# Design review: a nanobody against a DUF192 domain-containing protein

The target is a DUF192 domain-containing protein from Gammaproteobacteria, possibly a single domain of it: MKRSLFSIILLATTYQASAEPCMVIFEHGQLITLPAAVTQADQVKGMSGDNSSTGLILAWKTAEPRAVWMKDTSNQLTAAFIGADGVIQSIQDMQPNTDTAHSSLHPTIAIIEMRTEKFKQFRLSKGDKIISSQCFPLK

The starting binder is a nanobody (VHH): QLQLVESGGGLVQAGGSLRLSCTASGSTFAMGWFRQGPGKEREFVAVIIWSSGRTYYVDSVKGRFTISRDNAKNTLYLQMNSLKSEDTAVYYCAARETVEDVEWRYWGKGTRVTVSS

The predicted pose of the binder on its target:
Amino acid sequence: MKRSLFSIILLATTYQASAEPCMVIFEHGQLITLPAAVTQADQVKGMSGDNSSTGLILAWKTAEPRAVWMKDTSNQLTAAFIGADGVIQSIQDMQPNTDTAHSSLHPTIAIIEMRTEKFKQFRLSKGDKIISSQCFPLK
Amino acid sequence: QLQLVESGGGLVQAGGSLRLSCTASGSTFAMGWFRQGPGKEREFVAVIIWSSGRTYYVDSVKGRFTISRDNAKNTLYLQMNSLKSEDTAVYYCAARETVEDVEWRYWGKGTRVTVSS
Repeated sequence: MKRSLFSIILLATTYQASAEPCMVIFEHGQLITLPAAVTQADQVKGMSGDNSSTGLILAWKTAEPRAVWMKDTSNQLTAAFIGADGVIQSIQDMQPNTDTAHSSLHPTIAIIEMRTEKFKQFRLSKGDKIISSQCFPLK
Repeated sequence: QLQLVESGGGLVQAGGSLRLSCTASGSTFAMGWFRQGPGKEREFVAVIIWSSGRTYYVDSVKGRFTISRDNAKNTLYLQMNSLKSEDTAVYYCAARETVEDVEWRYWGKGTRVTVSS
């Protein structure tokens, strides 16, 4: 019984490549590294039930209208809505545990969601431009 | 505490080339170059992610500047070609020690580059 588990020890854990999180670099030098939500399931979940993570990047292949909400999300988050050209189109602070939809004003290819206190440390504003991203295309 | 030491600055004529170096005393997640021209705010120039070697540049230096690294020497380089008078600045090496750092926490003292026309 016990012996059957050894063959699976799963030394696979020793091959866990450091899966690189999504890295985003702004033209003024801000470098943000966060996990990416690229599947619909991960995007729907967002930061729900997560009390410890810094944030998440919701990423798509194409820019379209997007919305997020804070249902079951206990920390205040800030969302930066990113256009296909890499420019921050809007920044919205989102109150915990609300079902208010926070909608993009423009077609959006990515949303950077982050704890509000952490987001402020990056000193980002509407109009700031991403020069590179690992998890969504830029024009 | 991580320490950064730049070298390679100097006086060069427009159109010329110069190579800057920066040696780090320990491991880093990312290293980059910033510059501050006379009467201007410090501005981003280029960054390299240490583990992957991926590089990123501000548009004004693309095609003219190349950031690179030597892992064995913990040394960062900036090759500056086709220099222009507006490239005149004190150039600073900066580092982020870990991926969790928000800010560029470690800075060298800077090396002066003067491009004469």

The site combines target strand residues, including M23, I25, G29, L31, T33 and S132, with a helical patch of K118, Q121 and F122. Initially, binder F29 in CDR1 and R96 in CDR3 meet target L31, while binder V102 lies against the helix. Binder F44, in the framework, covers target H28, G29 and I131. Numbering runs sequentially along each chain and follows no antibody scheme.

All structures and outcomes here are computed, and none is measured. Each mutant is built on and compared with the baseline, the best design up to that point.

## The CDR2 flank and the CDR3 contacts

Y56→W, just past CDR2, is predicted to be harmful. The tyrosine rests against target I25 and S132, whereas the tryptophan mutant cannot be placed reliably on the target. The larger indole may fit this strand surface poorly.

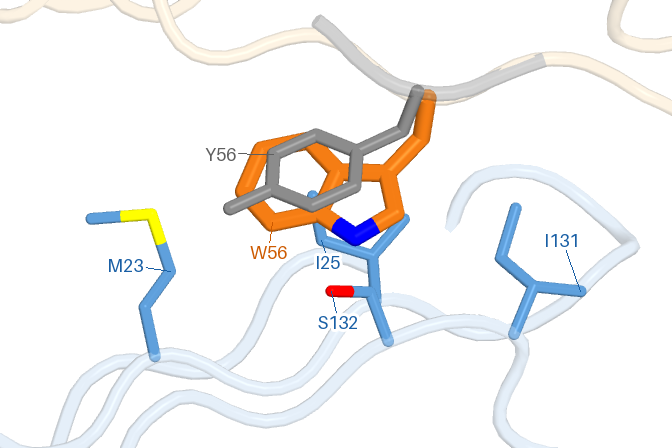
Y56→W overlaid on the baseline pose near target M23, I25, I131 and S132, with the old side chain gray, the new one orange and target residues blue. These views use one predicted model apiece and draw its polar contacts as dashes; the discussion ignores those that don't recur across predictions.

R96→I with E103→L, both in CDR3, is predicted to be harmless but no gain, so the baseline stands. I96 still touches target L31 but lacks the arginine's hydrogen bond to its backbone. L103 reaches target Q121 and F122, where the glutamate has no stable partner, while binder V102 loses target K118 and Q121. The gains and losses may cancel.

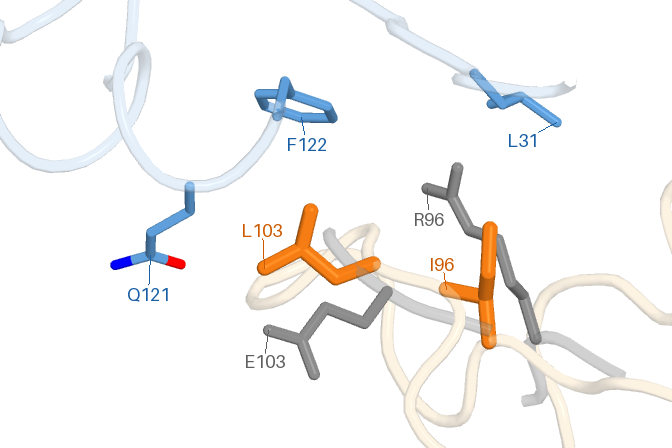
R96→I and E103→L with target L31, Q121 and F122.

For W104→L, late in CDR3, the predicted effect is strongly negative. The tryptophan donates a hydrogen bond to the backbone of target G29, and the mutant has no dependable pose. Leucine lacks both the donor and the broad ring, and either loss could matter.

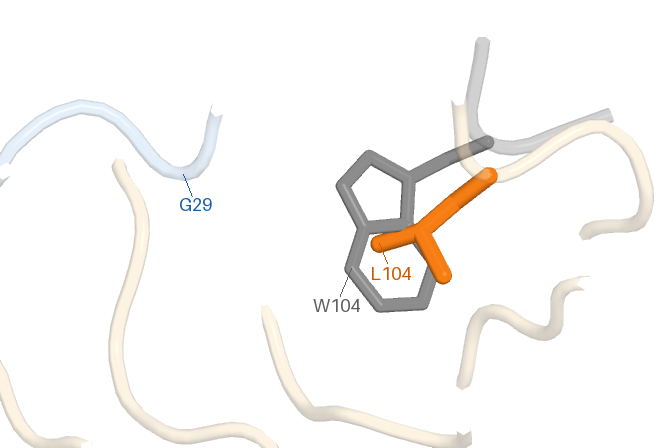
W104→L overlaid on the baseline pose beside target G29.

Pairing R96→I with V102→T is predicted to be helpful, and this mutant becomes the baseline. I96 stays against target L31. Residue 102 leaves the target helix to touch L31 and hydrogen-bond to its backbone, perhaps replacing the bond lost with the arginine. Binder D101 gains a salt bridge to target K118 and binder E103 meets target Q121, although binder R105 brings a like charge near K118. Neither replacement can take the credit alone.

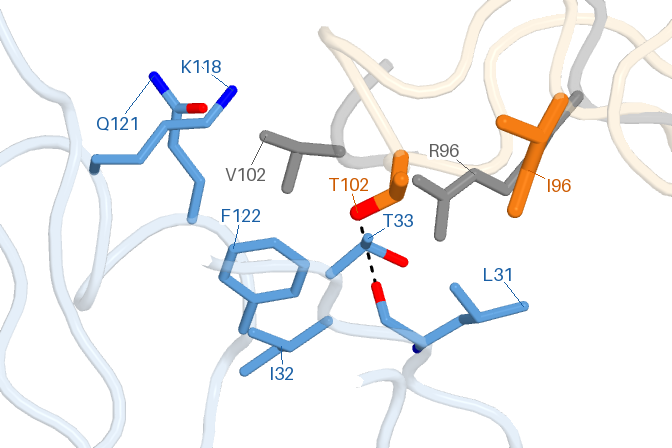
R96→I and V102→T with target L31, I32, T33, K118, Q121 and F122.

The predicted effect of T102→V with W104→F is strongly negative. The binder adopts a different pose, in which V102 touches target Q121 and F122 and F104 touches target L31. The hydrogen bonds from 102 to target L31 and from 104 to target G29 now run between backbones. Neither new side chain can donate one, which may explain the rearrangement.

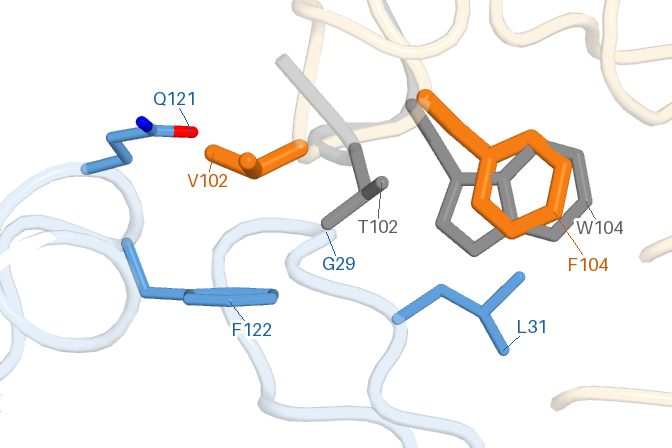
T102→V and W104→F with target G29, L31, Q121 and F122, the baseline binder overlaid on the new pose.

## The hydrophobic patch at target M23 and L31

In CDR1, F29→I is predicted to be very harmful. The baseline phenylalanine spans target M23 and L31, and with isoleucine no convincing complex emerges. Hydrophobicity alone seems insufficient, since a shorter, branched side chain cannot reproduce a flat ring.

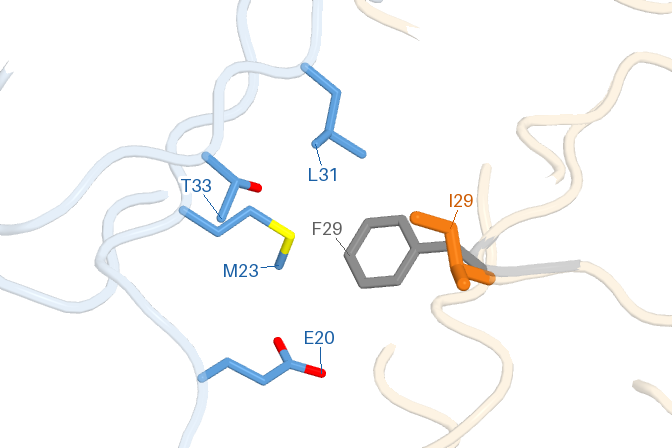
F29→I overlaid on the baseline pose near target E20, M23, L31 and T33.

F29→Y together with I49→T, in CDR2, has a strongly negative predicted effect. Residue 29 trades target M23 and L31 for T33, while residue 49 keeps M23. Binder F44 loses target H28 and gains I25 and I131, and binder R54 reaches target Q134. Binder V99 loses target T33, and binder T102 loses its bond to L31. Adding hydroxyls to a nonpolar patch may unsettle the interface, though the two replacements cannot be separated.

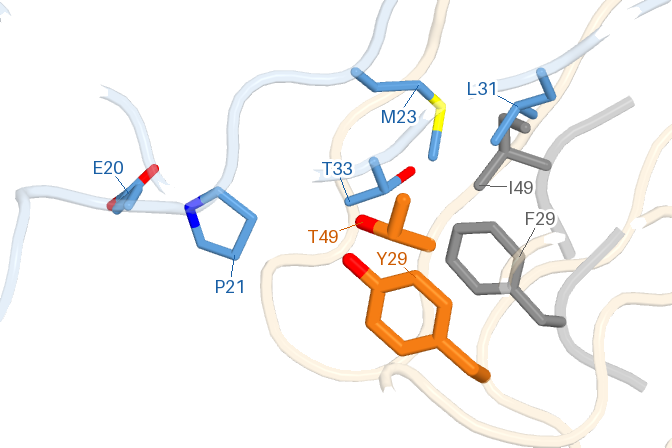
F29→Y and I49→T with target E20, P21, M23, L31 and T33.

For I96→L, early in CDR3, the predicted effect is positive, and the leucine is carried forward. Both isomers touch target L31, so the contact changes lie elsewhere. Binder E100 takes over the salt bridge to target K118 from binder D101 and adds a hydrogen bond to it through its own backbone. Binder R54 meets target Q134, while binder F29 loses target M23 and T102 loses its bond to target L31. Moving the branch point away from the backbone may let CDR3 settle better against the helix.

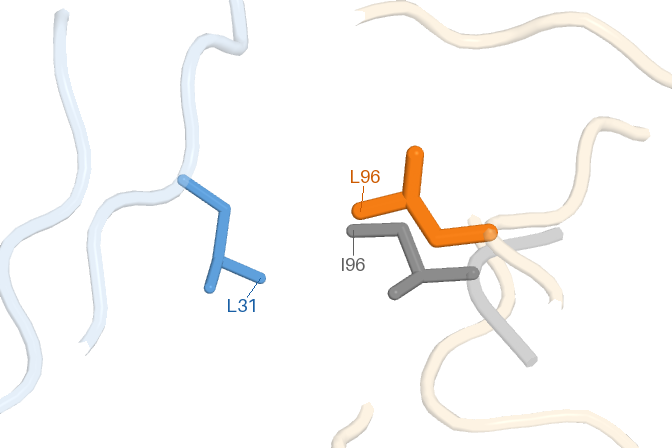
I96→L beside target L31.

## The target helix and the CDR2 side

R54→S in CDR2, combined with T102→A, is predicted to be helpful, and both enter the baseline. The threonine, by now against target K118, Q121 and F122, hydrogen-bonds to Q121, whereas alanine simply touches Q121 and F122. S54 gives up the arginine's contact with target Q134, and binder E100 loses its salt bridge. These losses do not explain the improvement, and either replacement could be responsible.

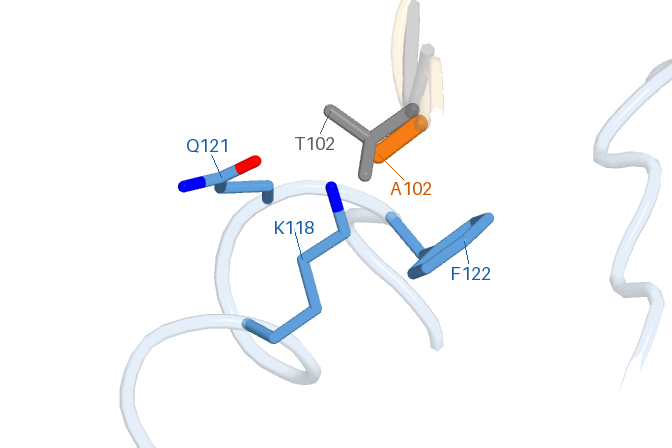
T102→A with target K118, Q121 and F122.

Y56→F with W104→L is predicted to be very harmful. Baseline Y56 lies on target I25 and S132 and W104 bonds to target G29, but the mutant finds no reliable placement. W104→L does similar damage alone, so this says little about the tyrosine's hydroxyl.

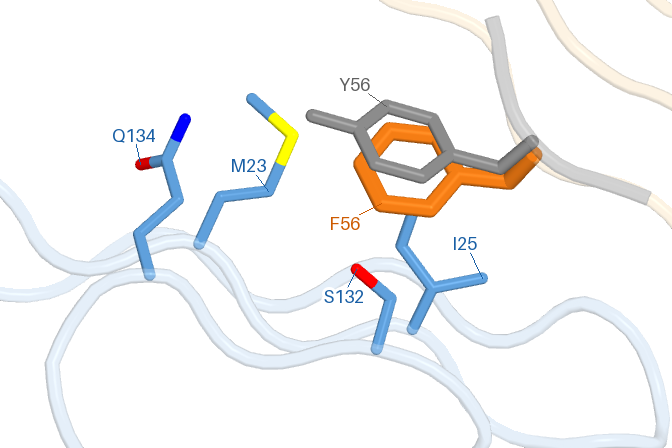
Y56→F overlaid on the baseline pose near target M23, I25, S132 and Q134.

The predicted effect of I49→M with D101→E, in CDR2 and CDR3 respectively, is strongly negative. Methionine keeps the isoleucine's contact with target M23 and extends to L31. D101 only grazes target L31 and F122, and E101 has no consistent partner. The contacts offer no clear cause, though methionine might crowd the patch or glutamate might alter the loop.

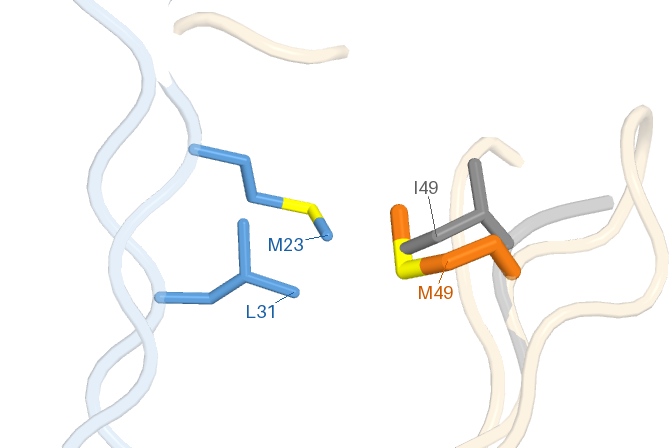
I49→M with target M23 and L31.

## The loops across target L31, T33 and the helix

L96→F is predicted to be very harmful. Both side chains touch target L31, so the contacts do not account for the difference. Since leucine also outperforms isoleucine, the position probably selects for shape, and a rigid ring may be too bulky.

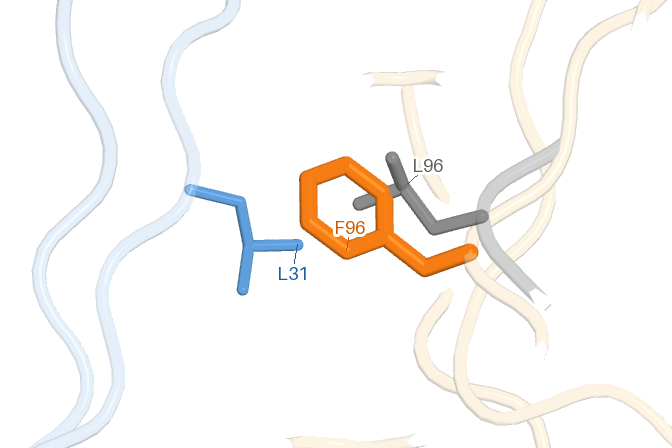
L96→F beside target L31.

With A30→I in CDR1 and V99→I in CDR3, the predicted effect is strongly negative. In the baseline, A30 just brushes target L31 and V99 rests on target T33. The mutant's placement is uncertain. Both replacements add nonpolar bulk, and at least one position may lack room for it.

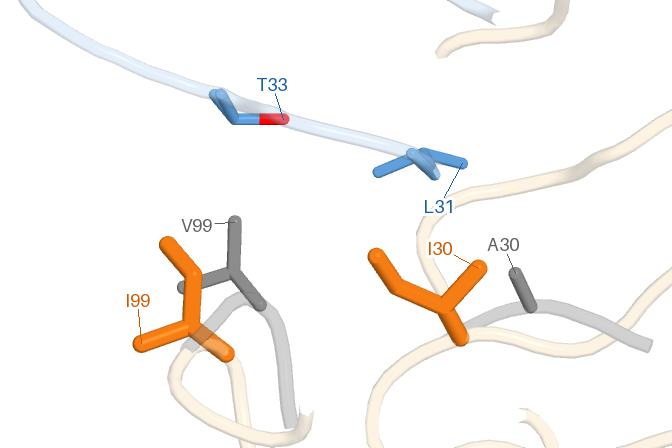
A30→I and V99→I with target L31 and T33.

E100→D plus A102→R, both in CDR3, is predicted to be very harmful. Baseline E100 bonds through its backbone to target K118 and A102 sits against target Q121 and F122, while the mutant yields no trustworthy pose. Arginine would put a long, positive side chain near K118, a plausible problem, but the shorter aspartate may contribute too.

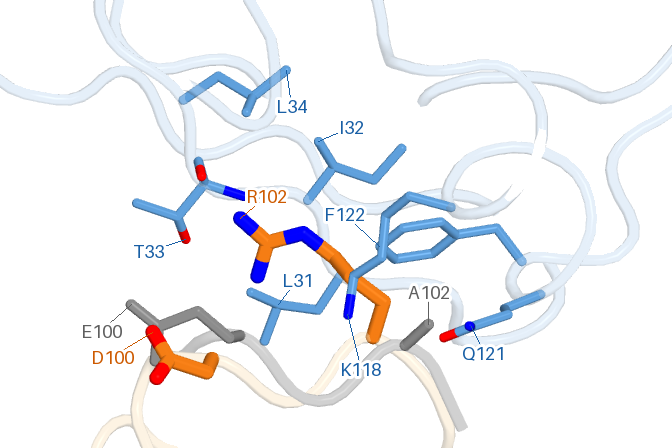
E100→D and A102→R overlaid on the baseline pose near target L31 to L34, K118, Q121 and F122.

A102→L alone has a strongly negative predicted effect. Leucine keeps target Q121 and F122 and adds K118, but binder E100 loses its backbone hydrogen bond to that lysine. The larger side chain may displace the lysine or hold the loop away from it, so extra contact need not mean a better fit.

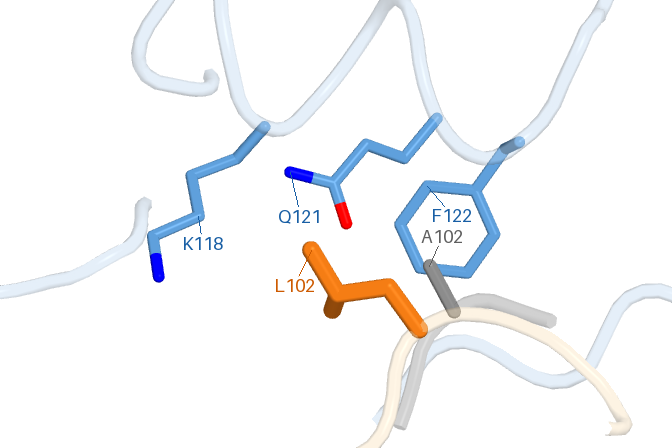
A102→L with target K118, Q121 and F122.

L96→P with A102→V is predicted to be very harmful. Baseline L96 meets target L31 and A102 meets target Q121 and F122, but the mutant has no well-defined binding mode. Proline restricts the backbone and could distort CDR3, while valine adds bulk at the helix. Their separate costs are unknown.

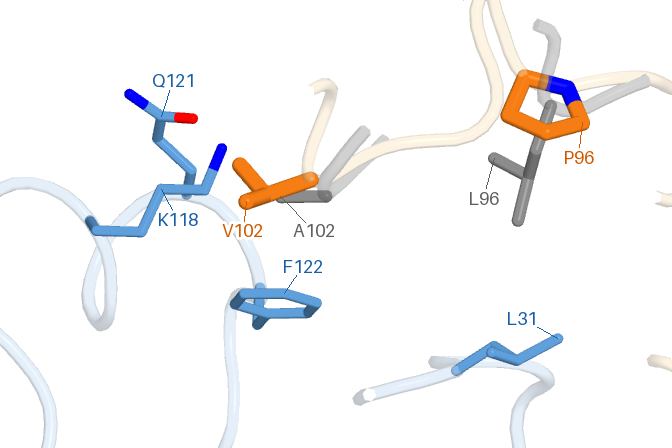
L96→P and A102→V overlaid on the baseline pose near target L31, K118, Q121 and F122.

## The whole interface

The best design carries R54→S, R96→L and V102→A relative to the start. It is predicted to be far better than the starting nanobody, and its interface is modelled with confidence.

Its sequence is: QLQLVESGGGLVQAGGSLRLSCTASGSTFAMGWFRQGPGKEREFVAVIIWSSGSTYYVDSVKGRFTISRDNAKNTLYLQMNSLKSEDTAVYYCAALETVEDAEWRYWGKGTRVTVSS

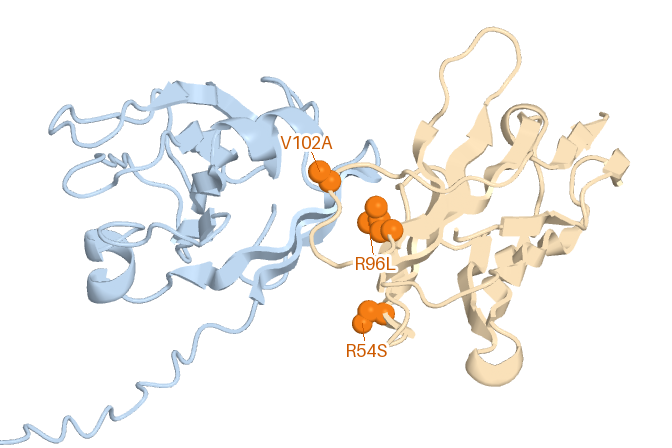
The final complex, with the target pale blue, the binder pale orange and side chains that differ from the start as orange spheres.

The predictions favor a closely fitted nonpolar cover for target L31, with phenylalanine at binder position 29 and leucine at 96. They also favor tryptophan at 104, bonding to the backbone of target G29, and tyrosine over tryptophan at 56, against target I25 and S132. At the helix, they favor alanine over leucine at 102, against target Q121 and F122, with the backbone of binder E100 reaching target K118.

Binder I49 on target M23 and V99 on target T33 are reasonable to keep, though each is changed only alongside another replacement. Binder F44, covering target I25 and E27 to G29, is untested, and S54 makes no steady contact.

The predictions argue against isoleucine at 29, leucine at 104 and extra bulk at 56, 96 or 102. Less directly, they discourage hydroxyls at 29 and 49, larger side chains at 30 and 99, and proline at 96. On this surface, they favor matching shape and preserving hydrogen bonds over simply adding hydrophobic contact.